The target is an AraC-family regulatory helix-turn-helix protein from Bacteroidota.

Target sequence: MPVRRCRSIYIKYKVKIIETRLLSSDMRINEMVDEFKFSDESHLNRVFKKYKGMSPSSFRKNELAKFLV

Starting minibinder: MSDEERIRELKRKVIMALNYLAVLARKNPIDEEERRIILRDIRAHKRRIKSEKDLEDVEALAEAIKKFIRAVLELLASQ

All structures here are computed, and every verdict on binding is a prediction drawn from the modelled interface, not a measurement.

## Step 1: M16→V/A17→Y

M16→V/A17→Y is predicted to impair binding, so the starting sequence remains the working design. In the binder's first helix, M16 lies against target L23 and E63, and A17 against target F67. The variant has no reliable pose. Tyrosine may be too large for the space beside F67, and β-branched valine is less suited to a helix than methionine.

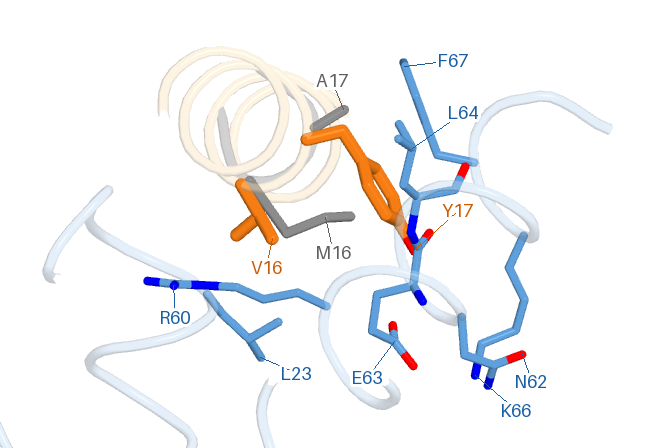
M16→V/A17→Y laid onto the earlier pose near target L23, E63 and F67, with old side chains gray, new ones orange and target residues blue. Only one of the repeated predictions is pictured each time, with dashes for its possible hydrogen bonds; the text follows the consensus of the predictions, so the two can differ.

## Step 2: M16→A/V23→I

With M16→A/V23→I the modelled interface improves, and this becomes the working design. Binder A16 keeps the contact with target L23 but gives up E63, while the longer binder I23 reaches target R60 as well as D26. Binder N19 gains a hydrogen bond to the target's L23 backbone, and binder I69 now meets target L64. The helix may seat better, though either mutation could be responsible.

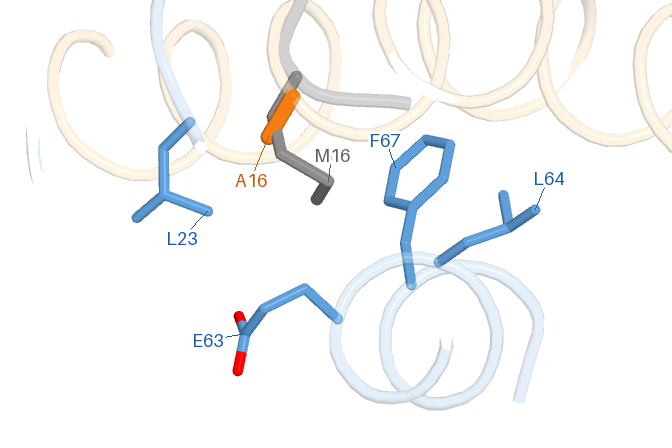
M16→A beside target L23, E63, L64 and F67.

## Step 3: L10→K/D31→P

L10→K/D31→P underperforms in silico and is dropped. Binder L10, in helix 1, only grazes target F67, and lysine loses that contact. Binder position 31, in a loop, makes no lasting contact with either side chain. Such small differences explain little, and the cost may lie within the binder's own fold.

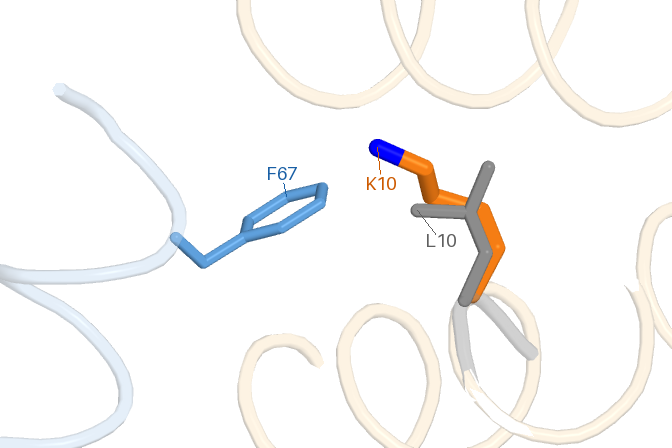
L10→K near target F67.

## Step 4: K66→L/I69→V

K66→L/I69→V is expected to be a much weaker binder and is not kept. In helix 3, binder K66 hydrogen-bonds to the target's F67 backbone and rests on F67 and L68, while binder I69 covers target L64, F67 and L68. No dependable pose emerges for the variant. Leucine's side chain cannot donate a hydrogen bond and valine is a carbon smaller than isoleucine, so both polar anchoring and hydrophobic fit may suffer.

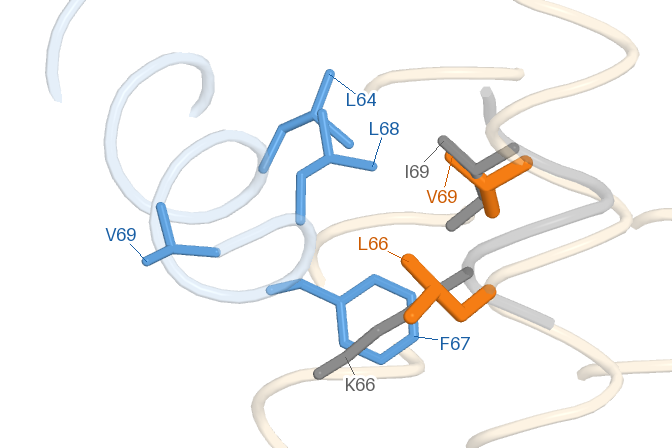
K66→L/I69→V with target L64, F67, L68 and V69.

## Step 5: N19→S/Y20→D

The modelled interface deteriorates sharply with N19→S/Y20→D, and the working design stands. Binder N19 hydrogen-bonds to the backbone of target L23 and S24, and binder Y20 lies across target R60, K61 and L64. The variant cannot be placed with confidence. Serine may fall short of that backbone, and aspartate, although opposite in charge to R60 and K61, lacks a broad ring to cover them and L64.

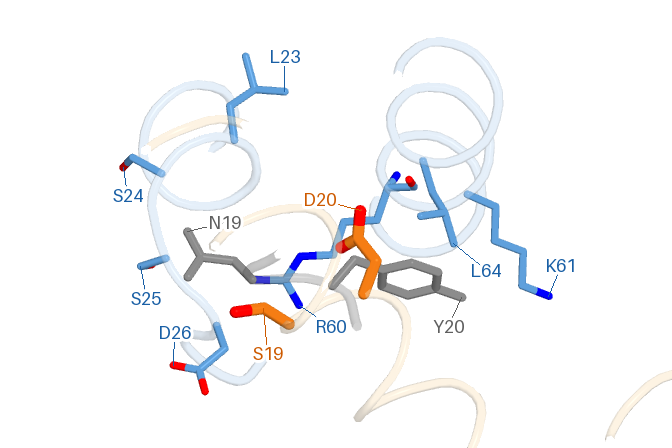
N19→S/Y20→D with target L23, S24, R60, K61 and L64.

## Step 6: V14→A/K27→D

V14→A/K27→D is predicted to boost binding and is carried forward. Binder K27 had no stable partner, whereas D27 forms a salt bridge with target R28, replacing a like charge with a complementary one. Binder A14 still touches target F67. New contacts also join binder A17, I65 and R70 to target L64, F67 and L68, respectively. The smaller alanine may let the helices settle closer, but its share cannot be separated from that of the salt bridge.

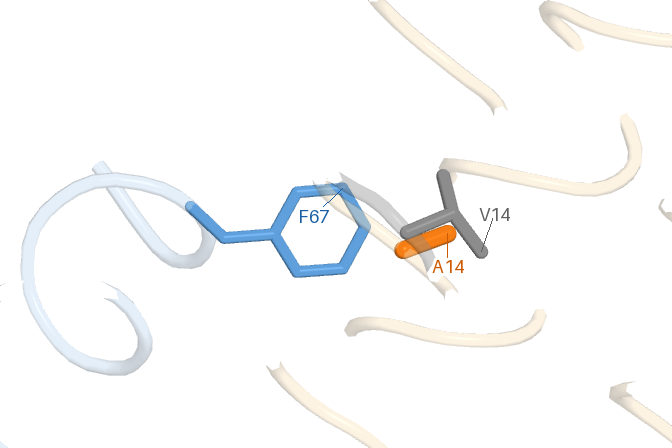
V14→A next to target F67.

## Step 7: A14→L/A62→V

A14→L/A62→V is predicted to diminish binding, so both alanines stay. These binder positions touch target F67 from helices 1 and 3, and the larger residues still do. However, binder A17 loses target L64, binder I65 loses F67, and binder K66 loses its hydrogen bond to the F67 backbone. Extra bulk around the ring probably holds the neighbouring residues away.

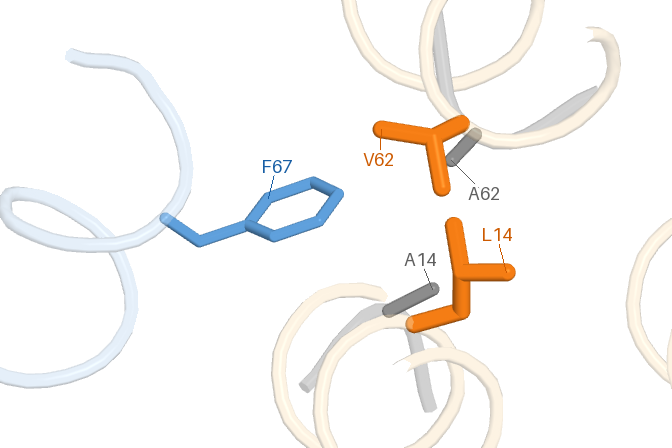
A14→L/A62→V around target F67.

## Step 8: Y20→I/D27→E

Y20→I/D27→E underperforms by a wide margin in silico and is discarded. Binder I20 retains target R60 and L64 but not K61, and binder E27 only brushes target R28 where aspartate made a salt bridge. Contacts from binder A17 to target L64 and binder R70 to target L68 also vanish. Preserving hydrophobicity and charge seems insufficient when the shapes change.

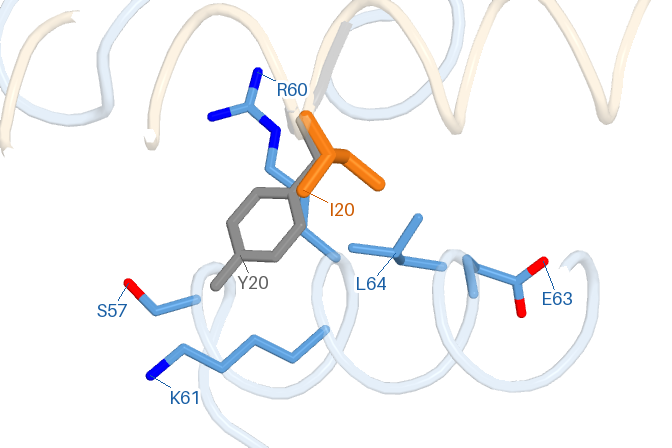
Y20→I with target R60, K61 and L64.

## Step 9: R26→N/L73→G

R26→N/L73→G is expected to be a weaker binder and is set aside. Binder R26 forms a salt bridge with target D26, which the short, neutral asparagine trades for a marginal contact with target R28. Glycine removes binder L73's light touch on target L64 and L68 and may loosen helix 3. The lost charge pair is the most visible cost, though it is not tested alone.

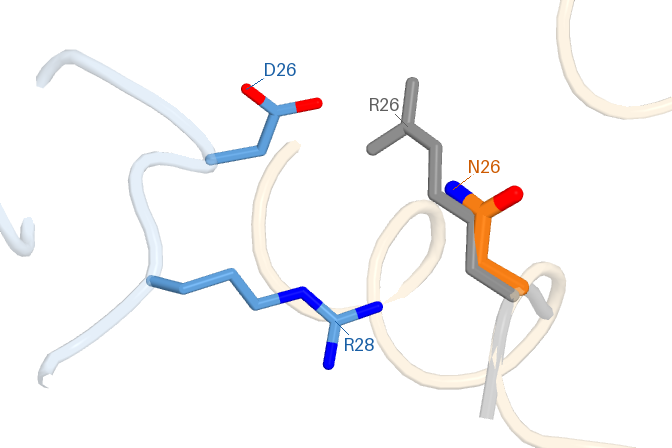
R26→N near target D26 and R28.

## Step 10: Y20→F/K66→Y

Y20→F/K66→Y is predicted to impair binding severely, leaving the working design unchanged. The variant yields no trustworthy pose. Phenylalanine keeps the ring that binder Y20 lays on target R60, K61 and L64, losing only the hydroxyl. Tyrosine at binder position 66 is the bigger change, putting a rigid ring where flexible lysine bonds to the target's F67 backbone. That may be the larger problem, but a role for the hydroxyl remains possible.

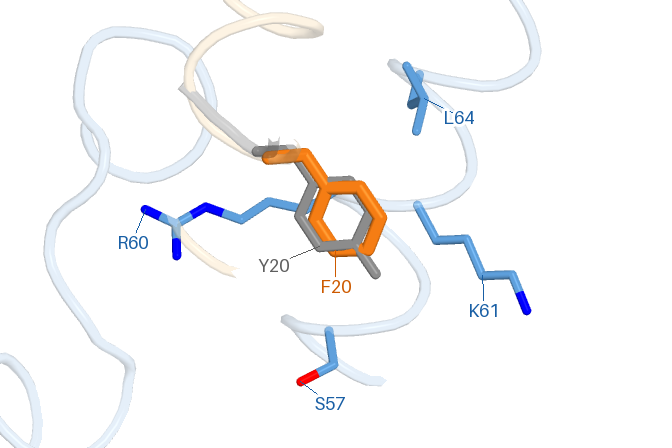
Y20→F with target S57, R60, K61 and L64.

## Step 11: A25→V/E34→T

Under A25→V/E34→T the modelled interface deteriorates, and the pair is rejected. Neither binder position, in helices 1 and 2, holds a contact with the target before or after. Even so, binder K66 loses its hydrogen bond to target F67, and binder R70 stops packing against target L68. Both new residues are β-branched and could disturb the helices, an indirect effect at most.

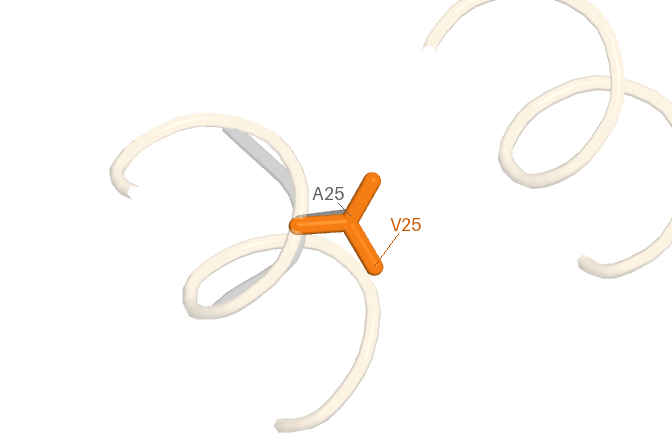
A25→V, with no target residue close enough to be drawn.

## Step 12: A16→M/I23→W

A16→M/I23→W is expected to be a far weaker binder and is not adopted. Binder M16 regains target E63, but binder W23 merely skims target S57 and R60, where isoleucine sat against D26 and R60. Binder N19 and K66 lose their hydrogen bonds to the backbone of target L23 and F67, and the salt bridge from binder D27 to target R28 breaks. Losses this widespread suggest that the added bulk shifts the whole binder.

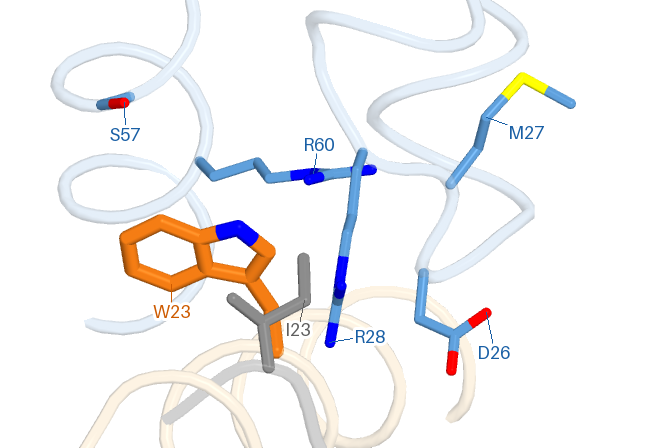
A16→M/I23→W, showing binder position 23 near target D26, R28, S57 and R60.

## Step 13: S2→T/I37→K

S2→T/I37→K outperforms in silico and becomes the working design. Binder position 2 lies in the N-terminal loop and position 37 in helix 2, and neither engages the target with its old or new side chain. The contacts do not explain the gain.

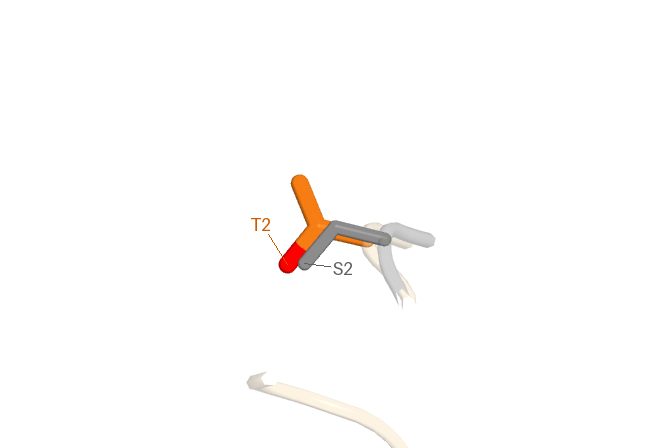
S2→T, with no target residue near enough to be shown.

## Step 14: N19→R/R26→Y

N19→R/R26→Y is predicted to diminish binding greatly and is dropped. Binder R19 keeps the hydrogen bond to the target's S24 backbone but loses the one to L23, along with the contact with target D26. Binder Y26 cannot form the salt bridge to target D26 and only grazes R28, and binder A17 parts from target L64. The polar contacts here seem to depend on a compact amide and a suitably placed positive charge.

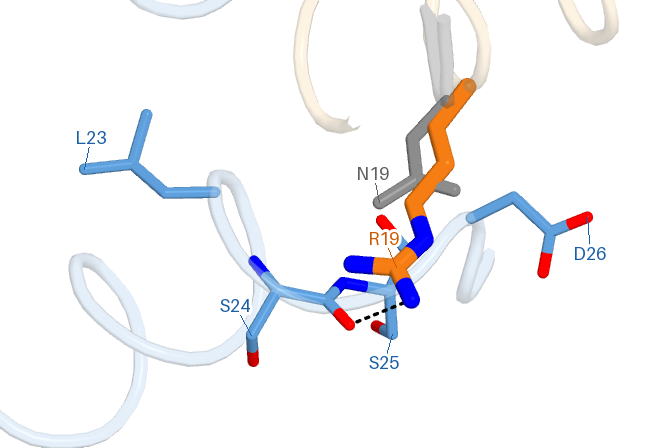
N19→R beside target L23, S24, S25 and D26.

## Step 15: K13→F/Y20→S

The modelled interface deteriorates markedly with K13→F/Y20→S, so neither mutation is retained. Binder F13 rests on target F67, as lysine did. Binder S20 gains a hydrogen bond to the target's R60 backbone and still touches L64, but no longer packs against R60 or K61, and binder I23 also loses R60. One hydrogen bond apparently does not replace the surface that the ring covered.

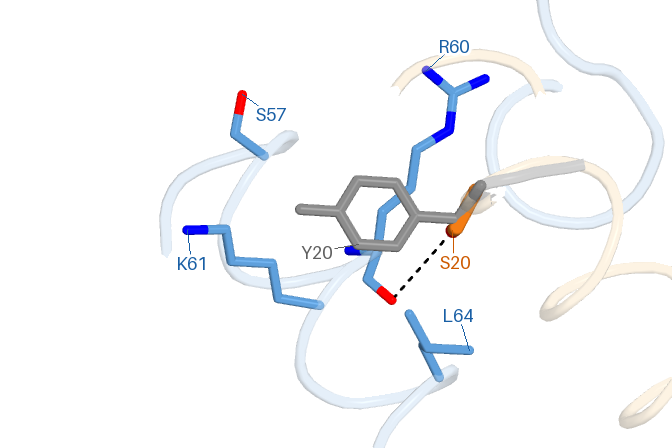
Y20→S with target R60, K61 and L64.

## Step 16: N19→T/I69→F

N19→T/I69→F falls far behind in silico, and the working design is unchanged. The variant has no well-defined pose, so any reason is tentative. Threonine lacks the amide with which binder N19 can reach the backbone of target L23 and S24. Phenylalanine may not fit where binder I69 nestles among target L64, F67 and L68.

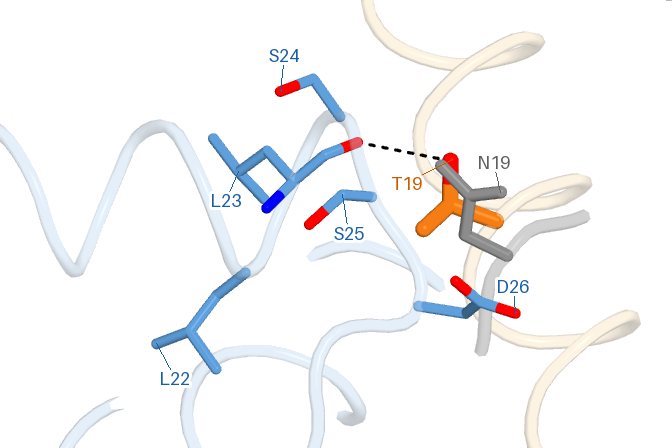
N19→T beside target L23, S24, S25 and D26.

## Step 17: A14→G/Y20→W

A14→G/Y20→W is predicted to impair binding heavily and is not kept. Binder G14 has almost no contact with target F67, whereas binder W20 reaches the same target R60, K61 and L64 as tyrosine. The contacts only partly explain so large a drop. Glycine may destabilize helix 1, or the larger ring may fit less well.

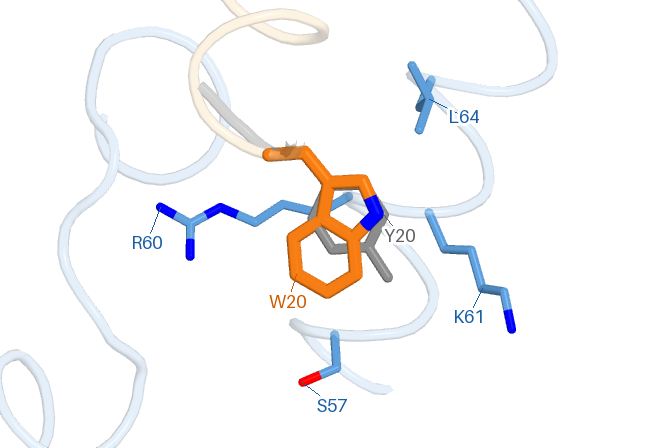
Y20→W against target R60, K61 and L64.

## What the target favors

The best design comes from step 13 and carries S2→T/V14→A/M16→A/V23→I/K27→D/I37→K. It has a confidently modelled interface and is expected to be a much stronger binder than the start.

Final sequence: MTDEERIRELKRKAIAALNYLAILARDNPIDEEERRKILRDIRAHKRRIKSEKDLEDVEALAEAIKKFIRAVLELLASQ

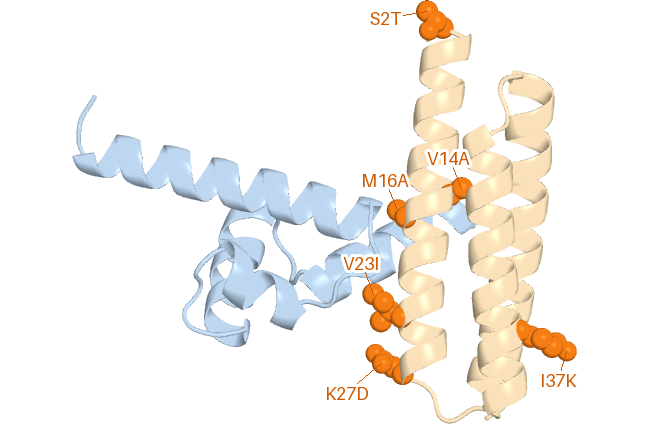
The final complex, with the target pale blue, the binder pale orange and side chains that differ from the start as orange spheres.

Because mutations come in pairs, the preferences at single positions are inferences. The predictions favor a close fit around the hydrophobic patch of target L64, F67 and L68. Binder A14, A17 and A62 supply small side chains beside F67, K13 and I65 add packing, and I69 spans all three residues. Binder K66 and R70 pack here too and hydrogen-bond to the backbone of target F67 and L68, respectively.

Along helix 1, the predictions favor tyrosine at binder position 20 across target R60, K61 and L64, and asparagine at 19 against the backbone of target L23 and S24. Every variant that replaces binder N19, Y20, K66 or I69 fares much worse in the models. Alanine at binder position 16 and isoleucine at 23 fit well together, and two complementary charges complete the interface: binder R26 with target D26, and binder D27 with target R28.

The predictions argue against extra bulk at binder positions 14, 17 and 62, tryptophan at 23, glycine in the contacting helices, and substitutions that give up the salt bridges or backbone hydrogen bonds.